Mutational analysis of a minibinder against a DUF4232 protein

The target is a DUF4232 domain-containing protein from Amycolatopsis.

Target sequence: MSLSVGQVELALGHRASVLTLTNRDTTPRKVTDYPDLKVLADDGTPMDIEVKHGTSYFAGDFGPQNLTLQPGEKALAVLSWSATVTSGDKQTGAAISVVPAPGEPAQKQPIETDVGTTGTVTVSSWATKIRM

Starting binder sequence: QDPSFEEILELLKENGYDAFLEALNDEEITDEDLEKIFSSMVDGFERMFPDDPERVREVEAFLRARLRLRRQIRALQ

Modelled complex:
């Protein structure tokens, strides 16, 4: 399985990026209900940033799809966050780590996640189509 | 949530945002047609806030971010 990250779109302190998971194997592959995601610091260590499941301002979340990808098929999800600063320490992630299926090695992709003081990012479920 | 963002979202819903969202999700709607809907919404917002051009620019930027995200999603699907 191969993970890719789309260009970050941003407005009004909100950000979104499309995550794409492609089945590069020759057999059907079942994926997790949601991206099994961690936000990483610039030294590659996991940050204390919560990953929530749900709808964002950029994409709906229809819940688990029980998705199996045929060879060459893709699953899409939207990673979103707010850069809001109120009180506390600001955090900025340098990358994400995603486990595509149980027992598979995590895949890393660089993406700057300026979560401000919110301490969270949100992901929608893996799906073959995104509803905006 | 930024309070300015939530206020803009409420005003967008009063100015056809639900129809814009339906158009974003319609596979038969072209980028050109979406630009027309987008322009109509911005024009409505300009009439609503003739003395607040910064708010109009914020709405325009938000709607354009939605259009750019749609293009990415379409290219992947």
């Amino acid at each position: 399985m191969s993970l890719s990250v789309g260009q970050v779109e941003l407005a009004l302190g909100h950000r979104a990026s499309v995550l794409t998971l492609t089945n590069r194997d020759t057999t059907p592959r079942k994926v997790t209900d949601y991206p099994d995601l961690k936000v990483l610091a610039d030294d590659g260590t996991p940050m204390d940033i919560e990953v929530k499941h749900g709808t964002s301002y950029f994409a709906g979340d229809f819940g688990p799809q029980n998705l199996t990808l045929q060879p060459g098929e893709k699953a899409l999800a939207v990673l979103s966050w707010s850069a809001t600063v109120t009180s506390g320490d600001k955090q900025t992630g340098a990358a994400i780590s995603v486990v595509p299926a149980p027992g598979e090695p995590a895949q890393k992709q660089p993406i700057e996640t300026d979560v401000g003081t919110t301490g969270t990012v949100t992901v929608s479920s893996w799906a073959t189509k995104i509803r905006m | 949530q930024d309070p300015s963002f939530e206020e803009i979202l409420e005003l967008l819903k009063e100015n056809g945002y639900d129809a814009f969202l339906e158009a974003l999700n319609d596979e038969e709607i072209t980028d050109e047609d979406l630009e027309k809907i987008f322009s109509s919404m911005v024009d409505g917002f300009e009439r609503m806030f003739p003395d607040d051009p910064e708010r109009v620019r914020e709405v325009e930027a938000f709607l354009r971010a939605r259009l750019r995200l749609r293009r990415q999603i379409r290219a992947l699907q």

All structures and binding effects described here are computed, and none has been tested by experiment.

The first trial makes p.Glu6Leu in binder helix 1, where the glutamate hydrogen-bonds to target Tyr57. The mutation leaves the predicted hold on the target about as it is in the reference, meaning the best design so far. Leucine only grazes Tyr57, so the bond appears dispensable. The starting design remains the reference.

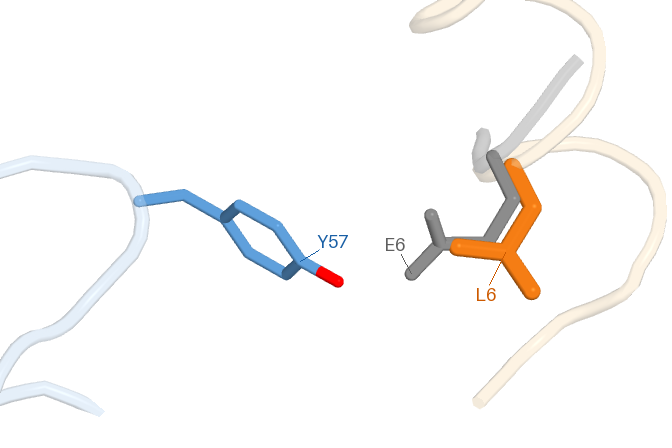
Mutation p.Glu6Leu beside target Tyr57, with the old side chain gray, the new one orange and the target blue. Dashes in these pictures mark polar contacts in a single prediction; the discussion ignores those that don't recur across predictions.

Next, p.Ala65Lys + p.Gln77Arg changes a helix 4 alanine that skims target Glu9, Leu10 and Ala11, and the terminal glutamine, which rests on target Leu76 and Lys129 and bonds to the Ile130 backbone. Versus the reference, this variant is predicted to be a far weaker binder. It cannot be placed reliably on the target and is dropped. Lysine may be too large for its site, but either mutation could be responsible.

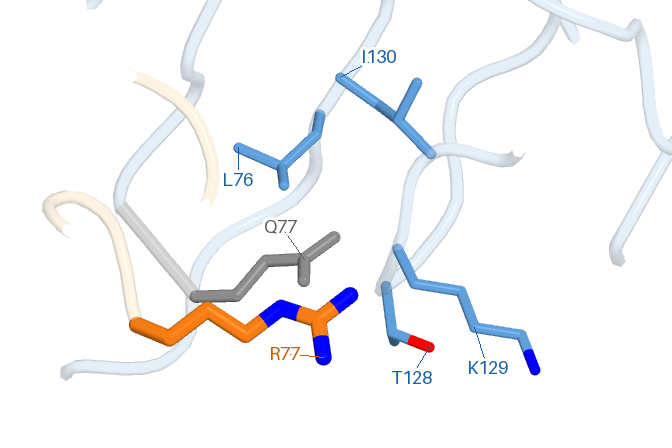
Mutation p.Gln77Arg with target Leu76, Lys129 and Ile130.

In helix 4, p.Phe62Met replaces a ring lying against target Ala11 and Leu12. Our model suggests that it enhances recognition of the target. Methionine keeps Leu12 and reaches target Tyr57, to which its backbone also hydrogen-bonds. Binder Ala65, Arg66 and Arg68 gain contacts while Glu6 and Ile8 lose theirs, so the flexible chain may let helix 4 settle closer. This variant becomes the reference.

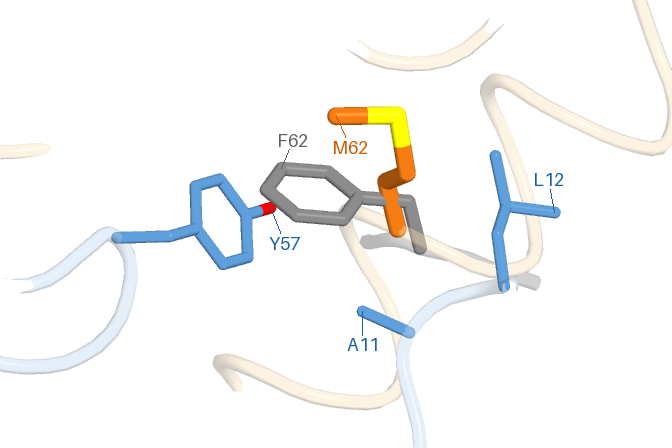
Mutation p.Phe62Met among target Ala11, Leu12 and Tyr57.

In p.Tyr17His + p.Gln72Leu, the original helix 2 tyrosine brushes target Tyr57, while the helix 4 glutamine hydrogen-bonds to target Glu9 and the Gln7 backbone. Benchmarked against the reference, the variant ranks lower for predicted binding and is set aside. His17 stays peripheral, and Leu72 touches Glu9 but forms neither bond. The missing bonds are the likelier cause, though the mutations are not separated.

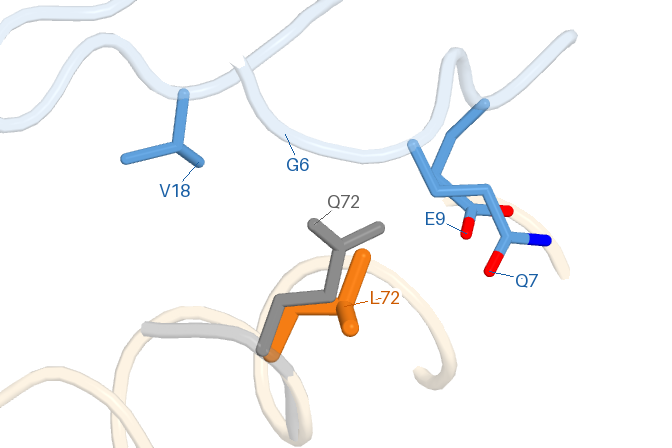
Mutation p.Gln72Leu near target Gln7 and Glu9.

The mutation p.Arg66Glu reverses the charge of a helix 4 residue that covers target Tyr57, Phe58 and Met132 and bonds to the backbone of the first two. In this mutant, predicted binding is diminished, and the reference stands. Glutamate bonds to Tyr57 but loses Phe58, and binder Leu69 leaves target Val18. A short, charged chain probably suits this hydrophobic patch poorly.

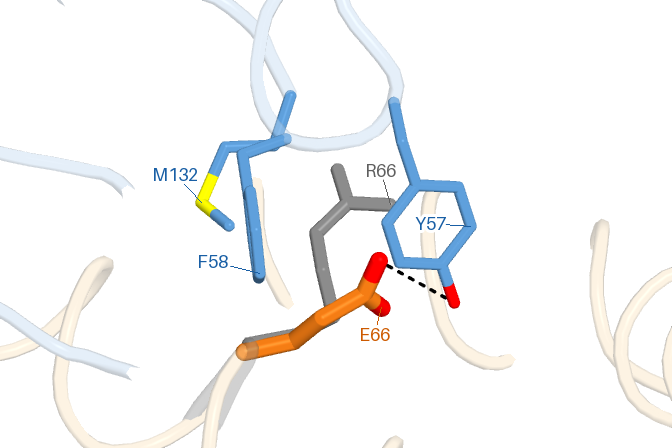
Mutation p.Arg66Glu with target Tyr57, Phe58 and Met132.

With p.Gln72Arg, the glutamine bridging target Gln7 and Glu9 changes alone. This leaves the modelled hold looser than that of the reference, so glutamine stays. Arginine bonds to Gln7 and forms a salt bridge with Glu9, contacts that do not explain the decline. Glutamine's particular bond to the Gln7 backbone, which leucine also lacks, may be what matters.

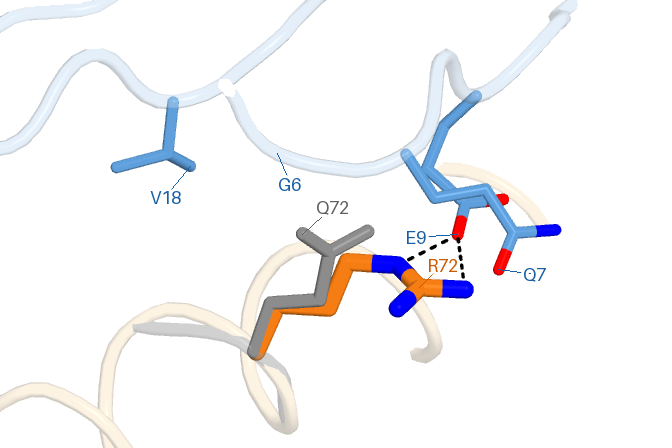
Mutation p.Gln72Arg near target Gln7 and Glu9.

The next trial, p.Ala61Glu, lengthens a helix 4 residue that scarcely reaches target Leu10 and Leu12. Versus the reference, the variant is expected to be the stronger binder. Glutamate lies against Leu12 and hydrogen-bonds to its backbone, plausibly anchoring this target loop through an exposed amide NH. The mutation joins p.Phe62Met in the reference.

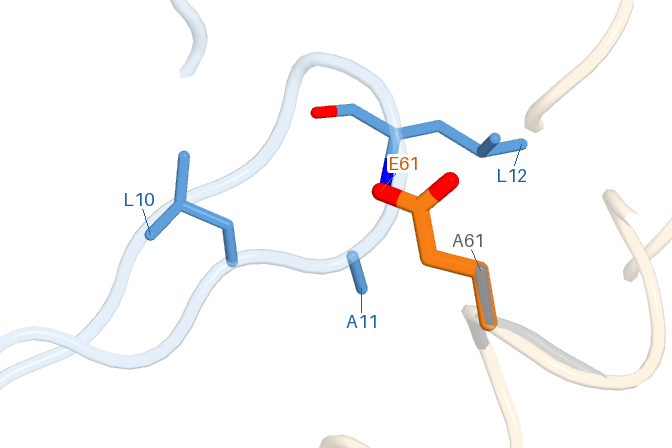
Mutation p.Ala61Glu beside target Leu10, Ala11 and Leu12.

In the binder's opening loop, p.Asp2Glu alters a residue in glancing contact with target Gly13 and Thr84. Our model suggests that it has little effect on recognition. Glutamate finds no lasting partner, as might be expected at the rim of an interface, and is not retained.

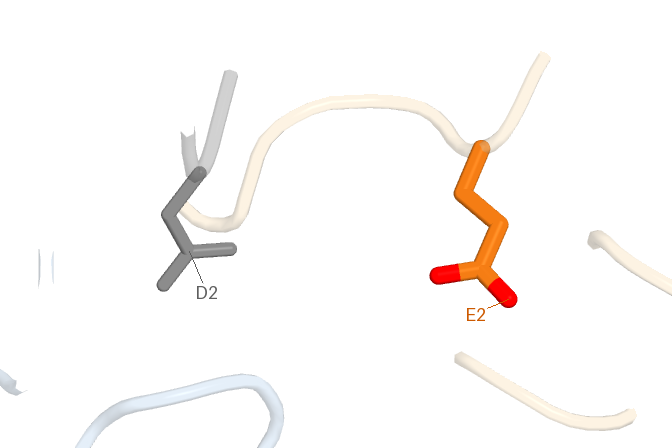
Mutation p.Asp2Glu, with the old binder overlaid on the new pose and no target residue near enough to draw.

The mutation p.Glu61Arg replaces the glutamate bonded to the backbone of target Leu12. Benchmarked against the reference, the variant ranks far lower for computed binding and is discarded. Arginine loses Leu12 and merely brushes target Leu10, whose backbone also loses its bond from binder Arg68. The likely reason is that arginine's side chain cannot accept a hydrogen bond as a carboxylate does.

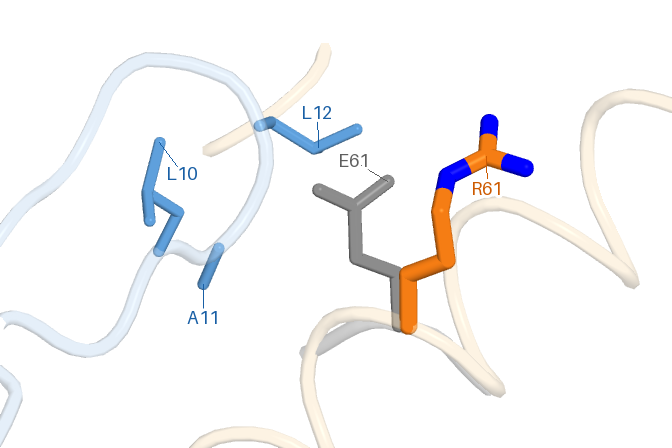
Mutation p.Glu61Arg beside target Leu10, Ala11 and Leu12.

The pair p.Phe5Leu + p.Glu27Tyr changes a helix 1 ring seated on target Leu12, His14 and Tyr57, and a loop glutamate paired with target Lys129. In this mutant, modelled binding is diminished, and neither change is kept. Leu5 loses Leu12, Tyr27 cannot make the salt bridge, and binder Glu61 also comes away from Leu12. Either substitution could account for the decline.

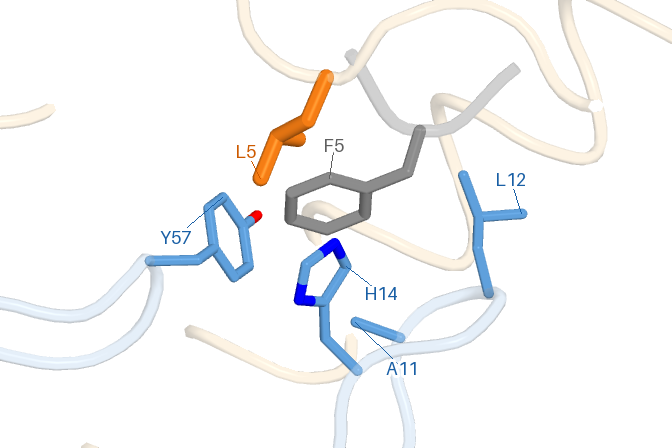
Mutation p.Phe5Leu among target Leu12, His14 and Tyr57.

In p.Phe5Ile + p.Glu58Val, the same ring changes along with a helix 4 glutamate that leans on target Leu12. The pair leaves the predicted hold far looser than that of the reference, which stands. Both new residues keep the old partners, but binder Glu61 loses Leu12 and binder Arg66 no longer lies against target Phe58. Beta-branched chains may disturb the seating of the helices, though their separate effects are unknown.

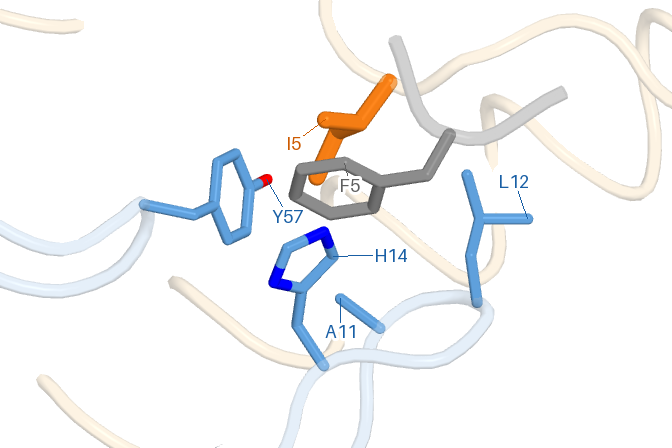
Mutation p.Phe5Ile among target Leu12, His14 and Tyr57.

The mutation p.Ala65Val enlarges a helix 4 methyl group that now sits against target Ala11. Versus the reference, the variant is predicted to be a much weaker binder and is rejected. Valine adds contacts with target Leu10 and Phe58, and binder Met62 gains others. However, binder Phe5 loses target Leu12 and His14, and binder Leu9 loses target Tyr57. Extra bulk seems to act as a wedge, gaining local contact at the expense of helix 1.

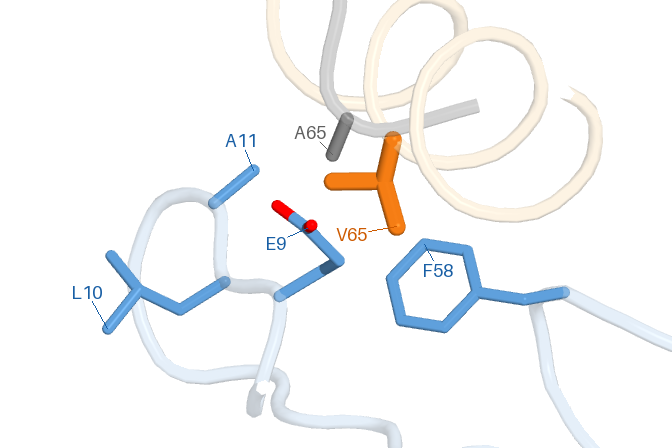
Mutation p.Ala65Val with target Leu10, Ala11 and Phe58.

At the binder's C-terminus, p.Gln77Glu adds charge to the residue meeting target Leu76, Lys129 and the Ile130 backbone. Our model suggests that recognition is essentially unaffected. Glutamate reproduces these contacts without gaining a salt bridge to Lys129, which may explain the tie. The reference keeps glutamine.

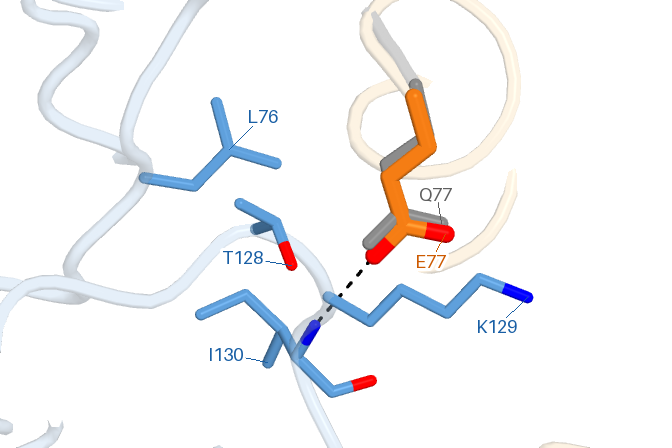
Mutation p.Gln77Glu with target Leu76, Lys129 and Ile130.

With p.Glu58Leu, the helix 4 glutamate against target Leu12 becomes hydrophobic. Benchmarked against the reference, the variant ranks about equally for predicted binding and is not adopted. Leucine keeps the contact, and binder Ile8 also reaches Leu12, so charge at position 58 appears unnecessary.

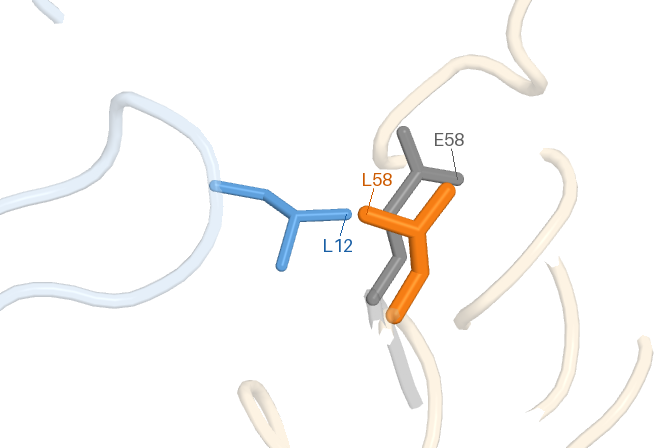
Mutation p.Glu58Leu beside target Leu12.

The mutation p.Glu61Lys puts an amine in place of the carboxylate bonded to target Leu12. In this mutant, computed binding is greatly diminished, so glutamate stays. Like arginine, lysine loses Leu12 and only skims target Leu10, supporting the inference that this site favors an acceptor over a positive charge.

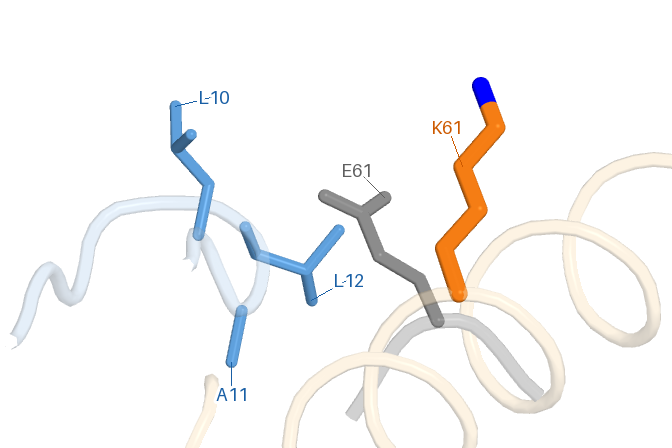
Mutation p.Glu61Lys beside target Leu10, Ala11 and Leu12.

In helix 4, p.Leu69Glu replaces a leucine nestled among target Glu9, Val18, Phe58 and Met132. It leaves the predicted hold far looser than that of the reference and is dropped. No dependable bound arrangement emerges. Burying a carboxylate among hydrophobic groups, next to the like charge of Glu9, is probably too costly.

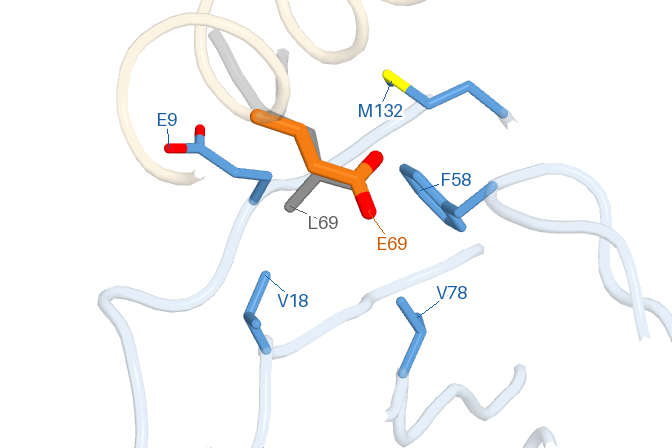
The p.Leu69Glu variant overlaid on the earlier design's pose, with target Glu9, Val18, Phe58 and Met132.

The pair p.Ser4Arg + p.Arg66Met changes a helix 1 serine that grazes target Leu12 and the arginine spanning target Tyr57, Phe58 and Met132. Versus the reference, the variant is predicted to be the stronger binder, and it becomes the new reference. Arg4 has no stable target partner, while Met66 gives up the backbone bonds but, unlike glutamate, covers all three residues. Binder Ile8 gains target Leu12, and binder Tyr17 bonds to Tyr57. An uncharged chain plausibly suits this patch, although neither mutation is tested alone.

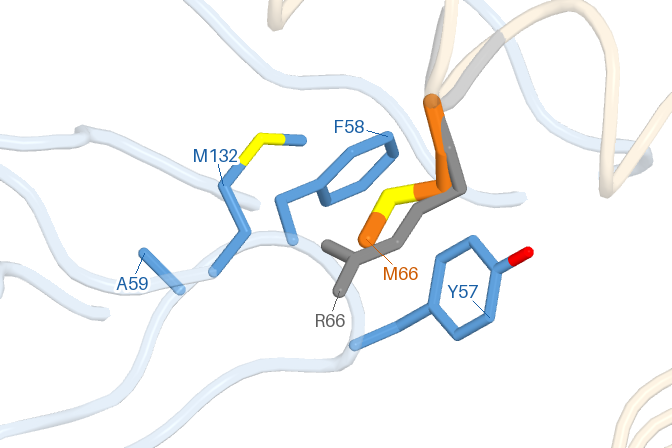
Mutation p.Arg66Met with target Tyr57, Phe58 and Met132.

The mutation p.Ile73Met alters a helix 4 residue set against target Val18, Ile130 and Met132. Our model suggests that it hinders recognition, so isoleucine stays. Methionine keeps the same partners, but binder Gln77 loses target Lys129 and Ile130 while other contacts form nearby. The more rigid isoleucine may position the end of the helix better.

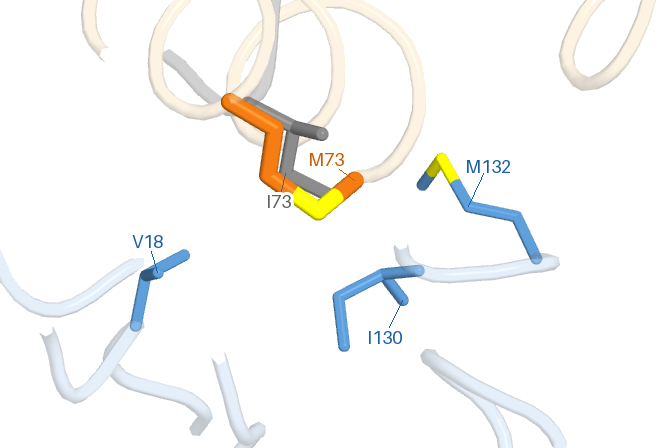
Mutation p.Ile73Met among target Val18, Ile130 and Met132.

The best design overall carries p.Ser4Arg + p.Ala61Glu + p.Phe62Met + p.Arg66Met. Its interface is modelled with confidence, and its predicted binding is far better than that of the starting design.

Final binder sequence: QDPRFEEILELLKENGYDAFLEALNDEEITDEDLEKIFSSMVDGFERMFPDDPERVREVEEMLRAMLRLRRQIRALQ

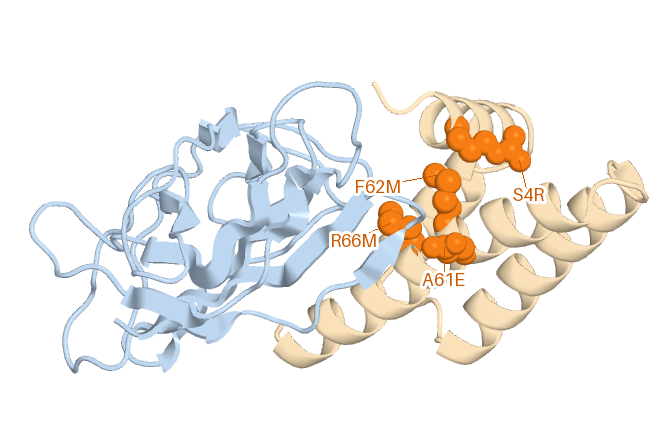
The final complex, with the target pale blue, the binder pale orange and the changed side chains as orange spheres.

The predictions favor a binder whose helix 4 carries a largely hydrophobic interface: Met62 against target Leu12 and Tyr57, Leu69 and Ile73 against target Val18 and Met132, and probably Met66 across target Tyr57, Phe58 and Met132. Position 65 is best kept as small as alanine. On either side, they favor polar residues that reach the target's backbone, with binder Glu61 bonding to Leu12 and binder Gln72 to Gln7. Binder Phe5 and Glu27 seem worth keeping, though only paired mutations test them, while positions 2, 6, 58 and 77 each tolerate the one substitution tried alone. The models argue against positive charge at 61, negative charge at 66 or 69, added bulk at 65, arginine at 72 and methionine at 73.